The target was a WHG domain-containing protein from Extibacter muris, or possibly one domain of it: MIFGWKQMDRTMTDAAVCVSGYEALEAICRAFYQYATENPGVFNAMLWYNKFQSEETQNATEGMFSMIYRVFSTLNISKENSDHLIRTYRGFLEGFALLVNNHAFGNPISIEESFEISLQVIIAGTKALEGKK

The starting binder was an 86-residue minibinder: SSPADELKLMLKFFVRQSPALRDFVKEEYGLDEEEFAKKLETMSEKEADKVLAKLIREIVKEVEKGSPDSSIRQIAALLFVLFLFA

Here is the predicted structure of the unmutated complex.
């Protein structure tokens, strides 16, 4: 079975399911981690280009903004808290991938397990904000 | 390397990885992957940025319709985190 955007998008279009919203969020995070660590050159290029985006490229991303806010809206998370959580997820994902790509983790424990544990911590924190203003 | 070189690297990579984006480039510009890569070498940064904007719009369309191209999901996830989660 294929996980990811196709299943998430169809689920959100046809019916609202809170569990599918967290599945979508986790799929996005895992897809980012895998892609960024498997493609460090492209990841690095995007980090630098992101700081110099044109107005044209920013306008093109409007559809992506609406998709991510739809995911958070299915989780019963306020708009204000969604904005803060986006910074949390970005900081974790970019920082973790950057540290992996620069071989900064010297402790011989599984890096992949640490990523998964950290993701579950952040997801649990997201769930704790459900229904709050 | 320069911001223009980084942008062109990204565009070449996205088109190489994704059948859906290769189809889009062929339809939009009449270019296959190799022709597109060669065309990029002569583009200004502003021209290449317009290509990026068009690819982003196509990626959004493919995600919304549930594209079977798994590379689209991976590229979209990367763009979400780096471009949209600002």
């Amino acid at each position: 079975m294929i996980f990811g955007w196709k299943q998430m998008d169809r689920t959100m279009t046809d019916a609202a399911v809170c569990v599918s919203g967290y599945e979508a969020l986790e799929a996005i995070c895992r897809a980012f981690y895998q892609y960024a660590t498997e493609n460090p050159g492209v990841f690095n290029a995007m980090l630098w280009y992101n700081k110099f985006q044109s107005e044209e490229t920013q306008n093109a991303t409007e559809g992506m903004f609406s998709m991510i806010y739809r995911v958070f809206s299915t989780l019963n998370i306020s708009k204000e808290n969604s904005d803060h959580l986006i910074r949390t997820y970005r900081g974790f994902l970019e920082g973790f991938a950057l540290l992996v790509n620069n071989h900064a983790f010297g402790n011989p424990i599984s890096i992949e397990e640490s990523f998964e544990i950290s993701l579950q911590v952040i997801i649990a924190g997201t769930k704790a904000l459900e229904g709050k203003k | 390397s320069s911001p223009a070189d980084e942008l062109k690297l990204m565009l070449k990579f996205f088109v190489r990885q994704s059948p859906a984006l290769r189809d889009f480039v062929k339809e939009e510009y009449g270019l296959d992957e190799e022709e597109f890569a060669k065309k990029l070498e002569t583009m200004s940064e502003k021209e290449a940025d317009k290509v990026l904007a068009k690819l982003i719009r196509e990626i959004v369309k493919e995600v919304e319709k549930g594209s079977p191209d798994s590379s689209i999901r991976q590229i979209a996830a990367l763009l979400f985190v780096l471009f949209l989660f600002a």

The site was largely helical and hydrophobic. Binder helix 1 lay against target V42, A45, M46 and Y49, while helix 4 ran along the target from S54 to M67. Helix 5 and the tail after it reached in among target F32, Y35, M46, M64 and R90. All structures and binding effects here are computed, and no binder was ever made or assayed.

Substitutions always refer to the binder. Each mutant was built from, and compared with, the reference: the best design up to that point, initially the starting sequence.

M10I+I56V was predicted to be beneficial and became the reference. Isoleucine at position 10 met target A45, M46 and Y49, as methionine had, and valine at 56 kept isoleucine's partners, target A60 and T61. Both positions stayed hydrophobic, and the unchanged contacts did not explain the gain.

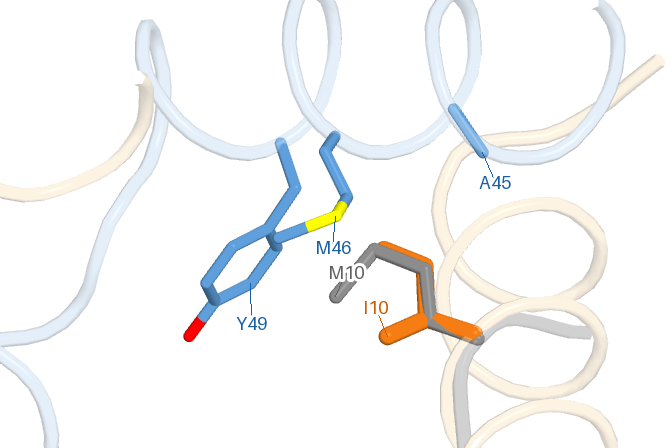
M10I beside target A45, M46 and Y49, with the old side chain in gray, the new one in orange and target residues in blue. In every panel, a dashed line is a polar contact in that particular model; a bond that most other predictions lack is treated as absent in the text.

Q74G was predicted to stabilize the complex greatly and was carried forward. The glutamine, in helix 5, had leaned against target Y35 and hydrogen-bonded to it, whereas glycine only grazed Y35 and A31. Binder Q17 also lost its hydrogen bond to that tyrosine. Removing the side chain may have relieved crowding and let the helix settle, a reminder that a hydrogen bond does not always repay the space it takes.

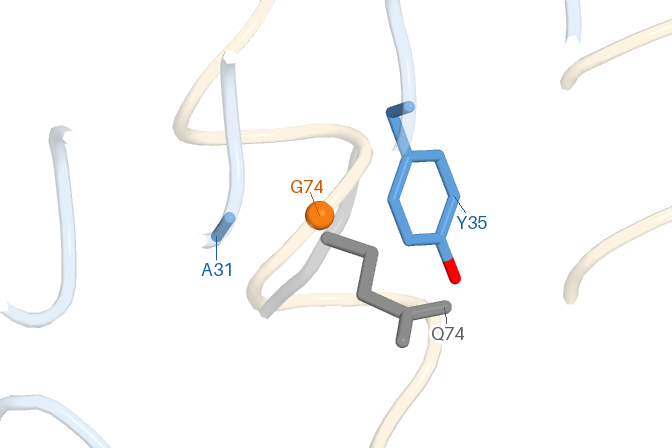
Q74G with target A31 and Y35.

V56I+L84Q+A86H was predicted to be beneficial and replaced the reference. Restoring isoleucine at 56 left its partners unchanged. In the tail, glutamine kept leucine's contact with target F65 and lay along R90, though without the earlier backbone hydrogen bond. Histidine reached target F65, where alanine had only brushed R87 and R90. Fuller contact by the tail may have helped, but no substitution could be credited alone.

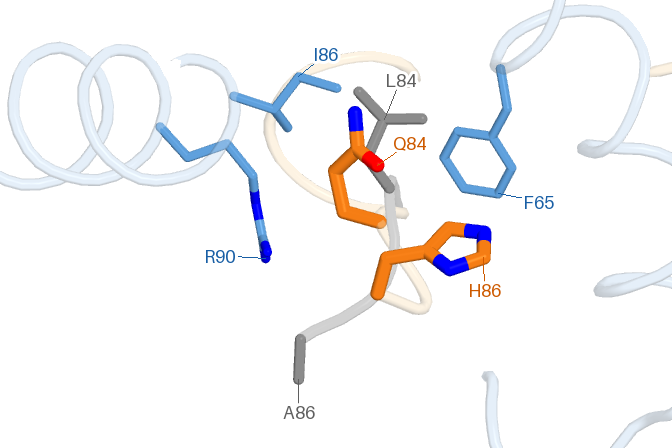
L84Q and A86H with target F65, I86 and R90.

For L82V, the predicted effect was deleterious. The leucine, at the end of helix 5, had touched target F32, F43, M46 and E94. Valine kept F43 and M46, and added L47 and a backbone hydrogen bond to N50, but lost F32 and E94. The shorter side chain probably left part of this pocket unfilled.

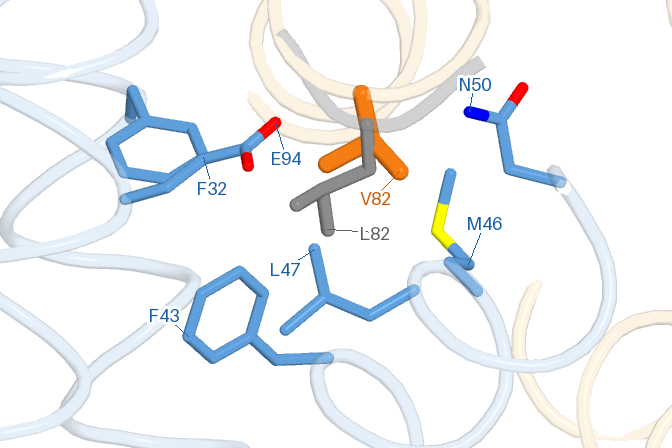
L82V among target F32, F43, M46, L47, N50 and E94.

F13Y+S71M+V81K was predicted to be strongly deleterious. In helix 1, tyrosine retained target V42 but lost phenylalanine's contacts with Y35 and N39, while methionine at 71 settled against Y35. Valine at 81 had nestled among target F32, R90, L93 and E94. Lysine stayed beside R90 but turned to hydrogen-bond with the backbone of target M46 and L47. Trading hydrophobic packing for a positive charge near an arginine was a plausible cost, though it was not tested separately.

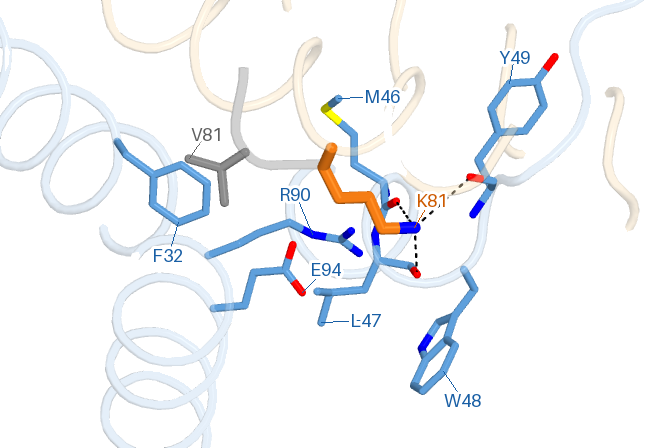
V81K with target F32, M46, L47, R90 and E94.

V60Y was predicted to destabilize the complex. This helix 4 valine had rested on target G63, M64 and M67, and tyrosine held only M64. A glycine leaves a shallow patch on a helix surface, which probably suited the compact valine better than a large ring.

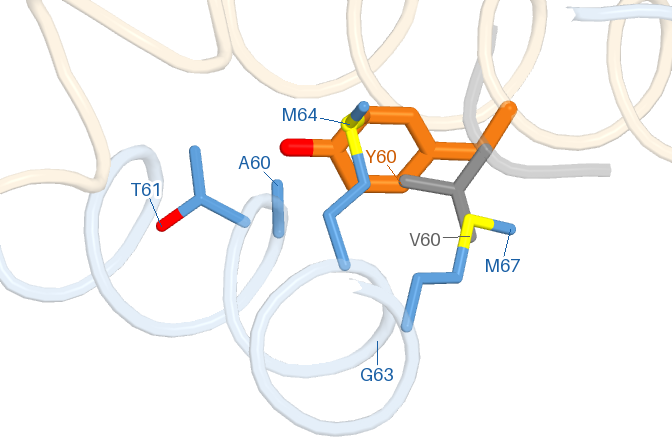
V60Y facing target G63, M64 and M67.

A large destabilization was predicted for G66Q+V81L+Q84E. The loop glycine had skimmed target Q7, and its replacement found no lasting partner. Leucine at 81 kept target F32, L93 and the backbone hydrogen bond to R90, but no longer touched E94. Glutamate at 84 formed a salt bridge with target R90 while giving up F65, and binder F85 and H86 lost packing too. The new charge pair evidently did not offset the combined changes.

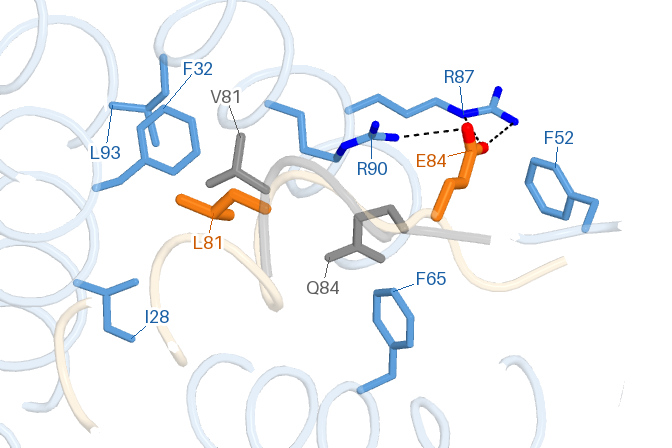
V81L and Q84E near target F32, F65, R90 and L93.

L52N+F80Y+F85L was predicted to be highly deleterious. Binder L52 had touched target Y49, F80 had sat among target I28, M64, M67 and I68, and F85 had covered target T57, Q58 and T61. The mutant could not be placed reliably, so its contacts were unknown. Polar groups at the hydrophobic positions 52 and 80 may have been costly, as may the loss of the ring at 85.

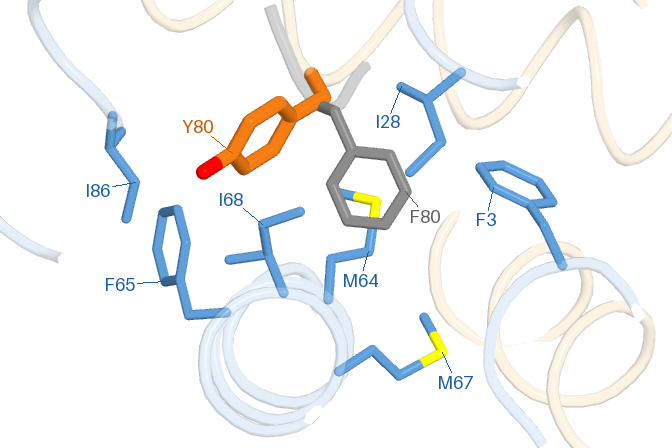
F80Y, laid onto the reference pose, with target I28, M64, M67 and I68.

V60Y+S70E was predicted to be deleterious. This time the tyrosine kept all of valine's partners and hydrogen-bonded to the backbone of target G63. Glutamate at 70, like serine, hardly reached target Y35, and binder Q84 came away from target R90. Since tyrosine at 60 fared worse with or without those partners, its bulk seemed a likelier problem than any particular lost contact.

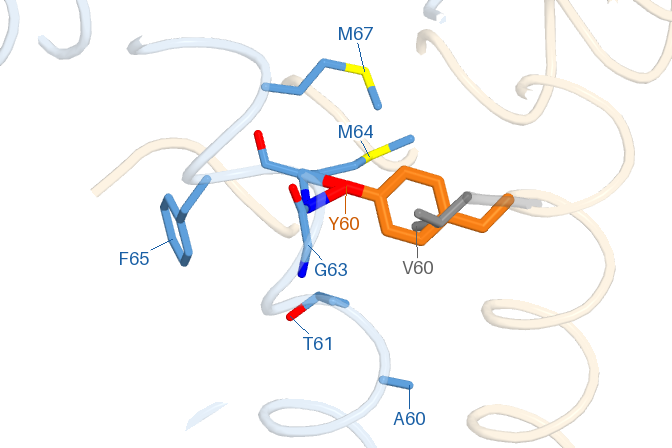
V60Y, in the mutant also carrying S70E, with target G63, M64 and M67.

V81F was predicted to destabilize the complex. The ring kept target F32, R90 and L93 and extended to I28 and Y89, but lost E94, while binder Q84 parted from target R90. Reaching more residues did not mean fitting better. Together with the lysine and leucine mutants, this suggested a space best matched by a small, branched side chain.

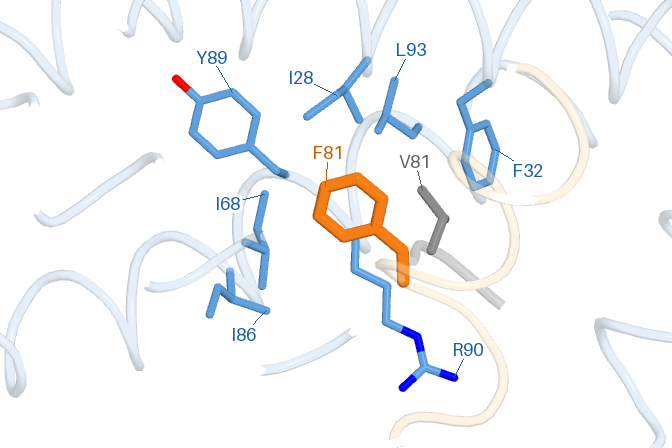
V81F among target I28, F32, Y89, R90 and L93.

The prediction for P3T+Q17V+F83K was strongly deleterious. Threonine at 3 gained firmer contact with target Y49 and K51, and valine at 17 lost glutamine's faint touch on Y35. Binder F83, just past helix 5, had lain against target M46, Y49 and T57, whereas lysine met only F52. Removing an aromatic ring from that mostly nonpolar surface was the likeliest cause, although the other substitutions may have contributed.

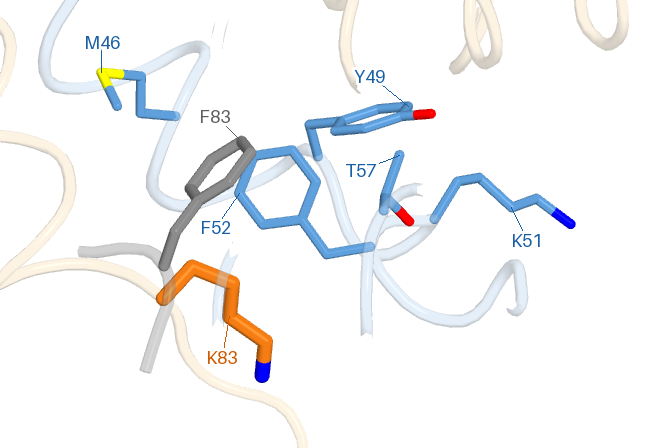
F83K with target M46, Y49, F52 and T57.

I10M+L79I+F85P was predicted to stabilize the complex and became the reference. Methionine returned to position 10 with the same partners. Isoleucine at 79 kept target M64 but released M46, and proline at 85 met target E62 and F65 instead of T57, Q58 and T61. Elsewhere, binder R57 gained a salt bridge with target E56, binder A76 and E64 reached target M64 and M67 respectively, and binder F80 left target I28, M64 and M67. Proline restricts the backbone and may have favored this new arrangement, but its effect was not isolated.

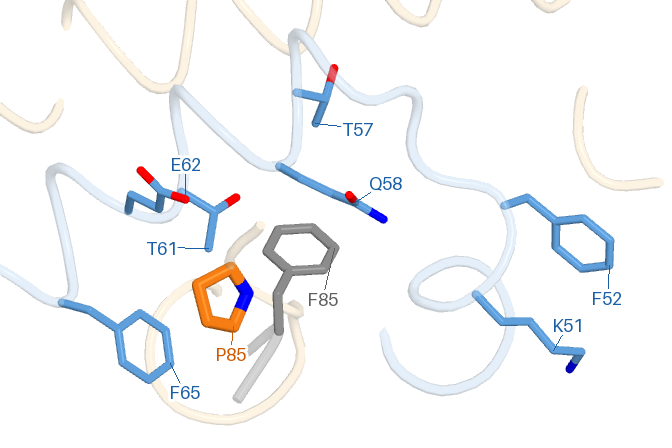
F85P with target T57, Q58, T61, E62 and F65.

R73Y+I79W was predicted to be deleterious. Arginine had scarcely met the target, while tyrosine lay against target G4 and W5 and hydrogen-bonded to the G4 backbone. Tryptophan kept target M64, added M46 and T57, and hydrogen-bonded to T61. However, binder D49 lost contacts with target S54, and binder A53 with target T57. The added bulk may have lifted helix 4 from its seat.

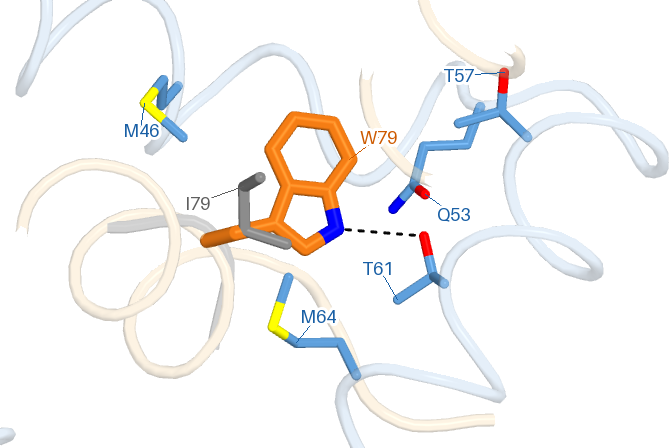
I79W with target M46, T57, T61 and M64.

E45D+L52N+L82I was predicted to destabilize the complex severely. Aspartate at 45 lost glutamate's marginal contacts with target Y49 and F52. Asparagine at 52 exchanged leucine's packing against target Y49 and T57 for a hydrogen bond to T57. Isoleucine at 82 held only target M46 and L47, losing F32, F43 and E94, and the whole binder shifted. Like valine, isoleucine branches close to the backbone, which may have limited its reach into the pocket.

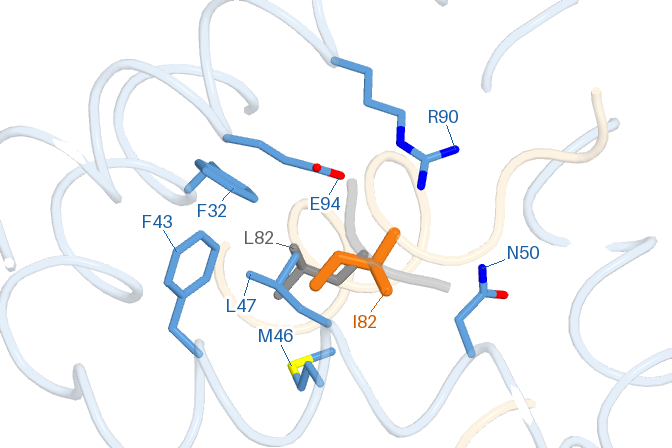
L82I among target F32, F43, M46, L47 and E94.

E6I+R57L+L78E was predicted to be very deleterious, and modelling found no dependable placement for it. Binder E6 had touched target A45 and W48, and binder R57 had supplied the salt bridge to target E56. Binder L78 had been enclosed by target F32, Y35, A36 and M46. Burying a carboxylate there would be expected to cost heavily, though the loss of the arginine could also have mattered.

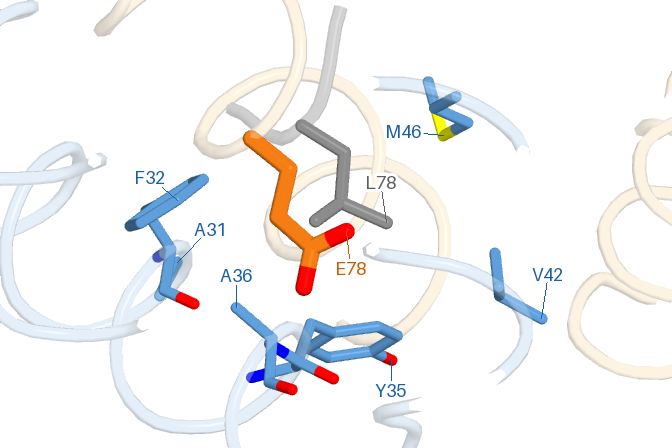
L78E, superimposed on the reference pose, with target F32, Y35, A36 and M46.

For S1G+S2H+S71E, the model predicted a strongly deleterious effect. The N-terminal serines had only skimmed target W48; glycine now brushed F52, and histidine made no steady contact. Glutamate at 71 pressed against target Y35 and hydrogen-bonded to it, where serine had hardly reached. Binder D49 lost contacts with target S54 and came close to the like-charged E56. As with methionine at 71 and glutamine at 74, a long side chain beside target Y35 may have obstructed the fit, though the responsible substitution remained uncertain.

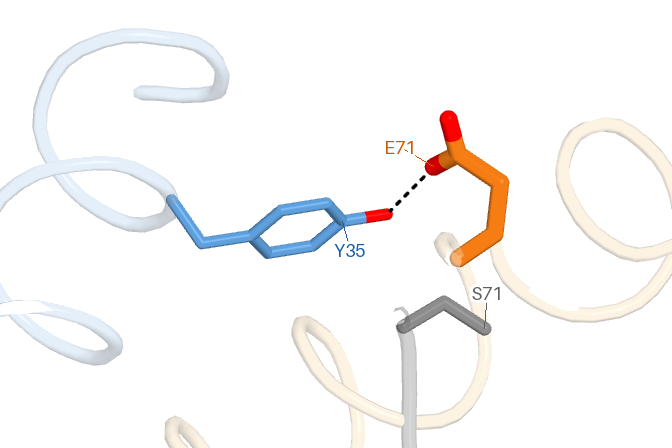
S71E next to target Y35.

A53S was predicted to destabilize the complex greatly. The alanine, in helix 4, had fitted against target E56 and T57, and with serine no trustworthy binding geometry emerged. Serine adds just a hydroxyl, but that group may have lacked room or a partner, and serine also favors helices less than alanine does.

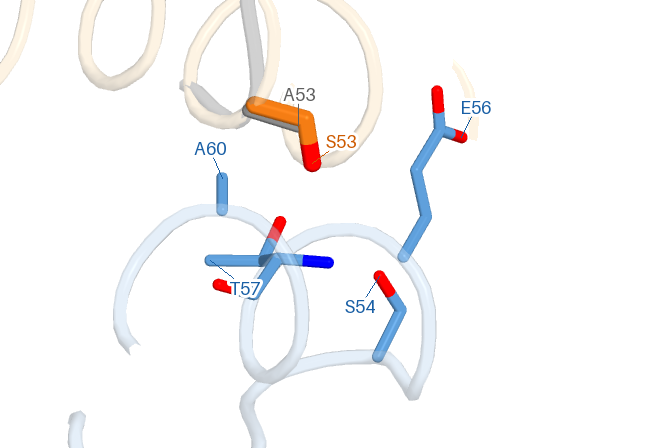
A53S, laid onto the reference pose, with target S54, E56, T57 and A60.

I56G+L82H was predicted to be severely deleterious and could not be positioned with confidence either. Glycine removed the side chain that had touched target A60, and probably loosened helix 4. Histidine put a polar ring where leucine had met target F32, F43, M46, L47 and E94. Either change could have accounted for the result.

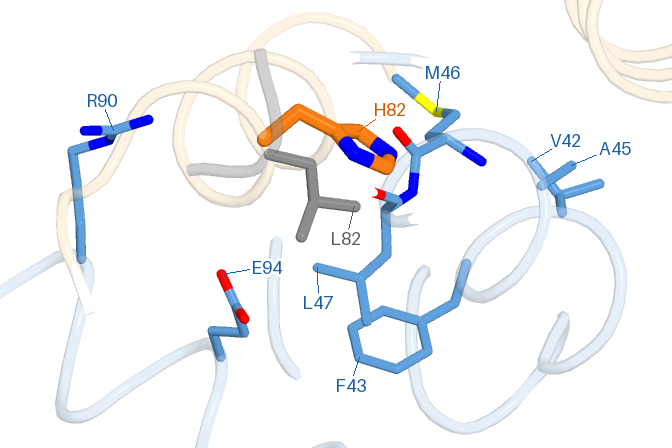
L82H, placed on the reference pose, with target F43, M46, L47 and E94.

L82W was predicted to be strongly deleterious. Tryptophan kept most of leucine's partners and gained a backbone hydrogen bond to target N50, but lost F32. Helix 1 contacts changed too, with binder P3, L9 and F13 leaving target Y49, V42 and Y35 respectively. The ring was probably too large for the pocket, which appeared to select for shape as well as hydrophobicity.

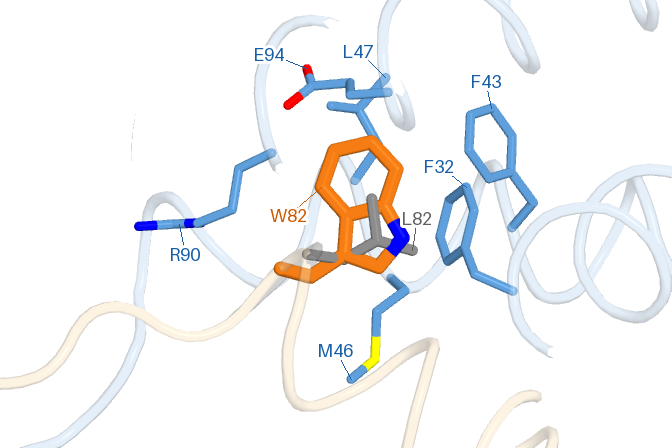
L82W among target F32, F43, M46, L47 and E94.

The best design overall was the reference established by I10M+L79I+F85P. It differed from the start by Q74G+L79I+L84Q+F85P+A86H, had a confidently modelled interface, and was predicted to be far more favorable: SSPADELKLMLKFFVRQSPALRDFVKEEYGLDEEEFAKKLETMSEKEADKVLAKLIREIVKEVEKGSPDSSIRGIAALIFVLFQPH

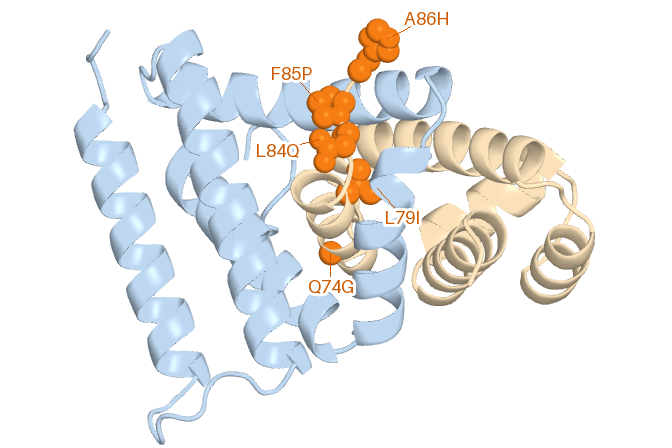
The final complex, with the target in pale blue, the binder in pale orange and the side chains that differ from the start as orange spheres.

Against this target, the predictions favor a closely fitted hydrophobic core on binder helix 5, with L78, V81 and L82 gathered around target F32. Leucine at 82 and valine at 81 outperformed every replacement tried. Beside them, the favored design had isoleucine at 79 against target M64, F80 against target F65, I68 and I86, and F83 against target M46 and Y49, although these were only varied in combinations. Glycine at 74, leaving room beside target Y35, was the one substitution shown to help on its own.

On helix 4, the predictions favor compact nonpolar residues, alanine at 53 and valine at 60, supported by L52 and I56. Binder D49 added hydrogen bonds to target Y49, S54 and T57, while binder R57 and E64 paired with target E56 and R70. Helix 1 covered target V42, A45 and M46 with M10, F13 and F14, and the tail followed the target's polar edge with Q84, P85 and H86. The predictions argue against charged or polar groups in the hydrophobic core, large rings at 60, 79, 81 or 82, and long side chains crowding target Y35, even when these bring a new hydrogen bond.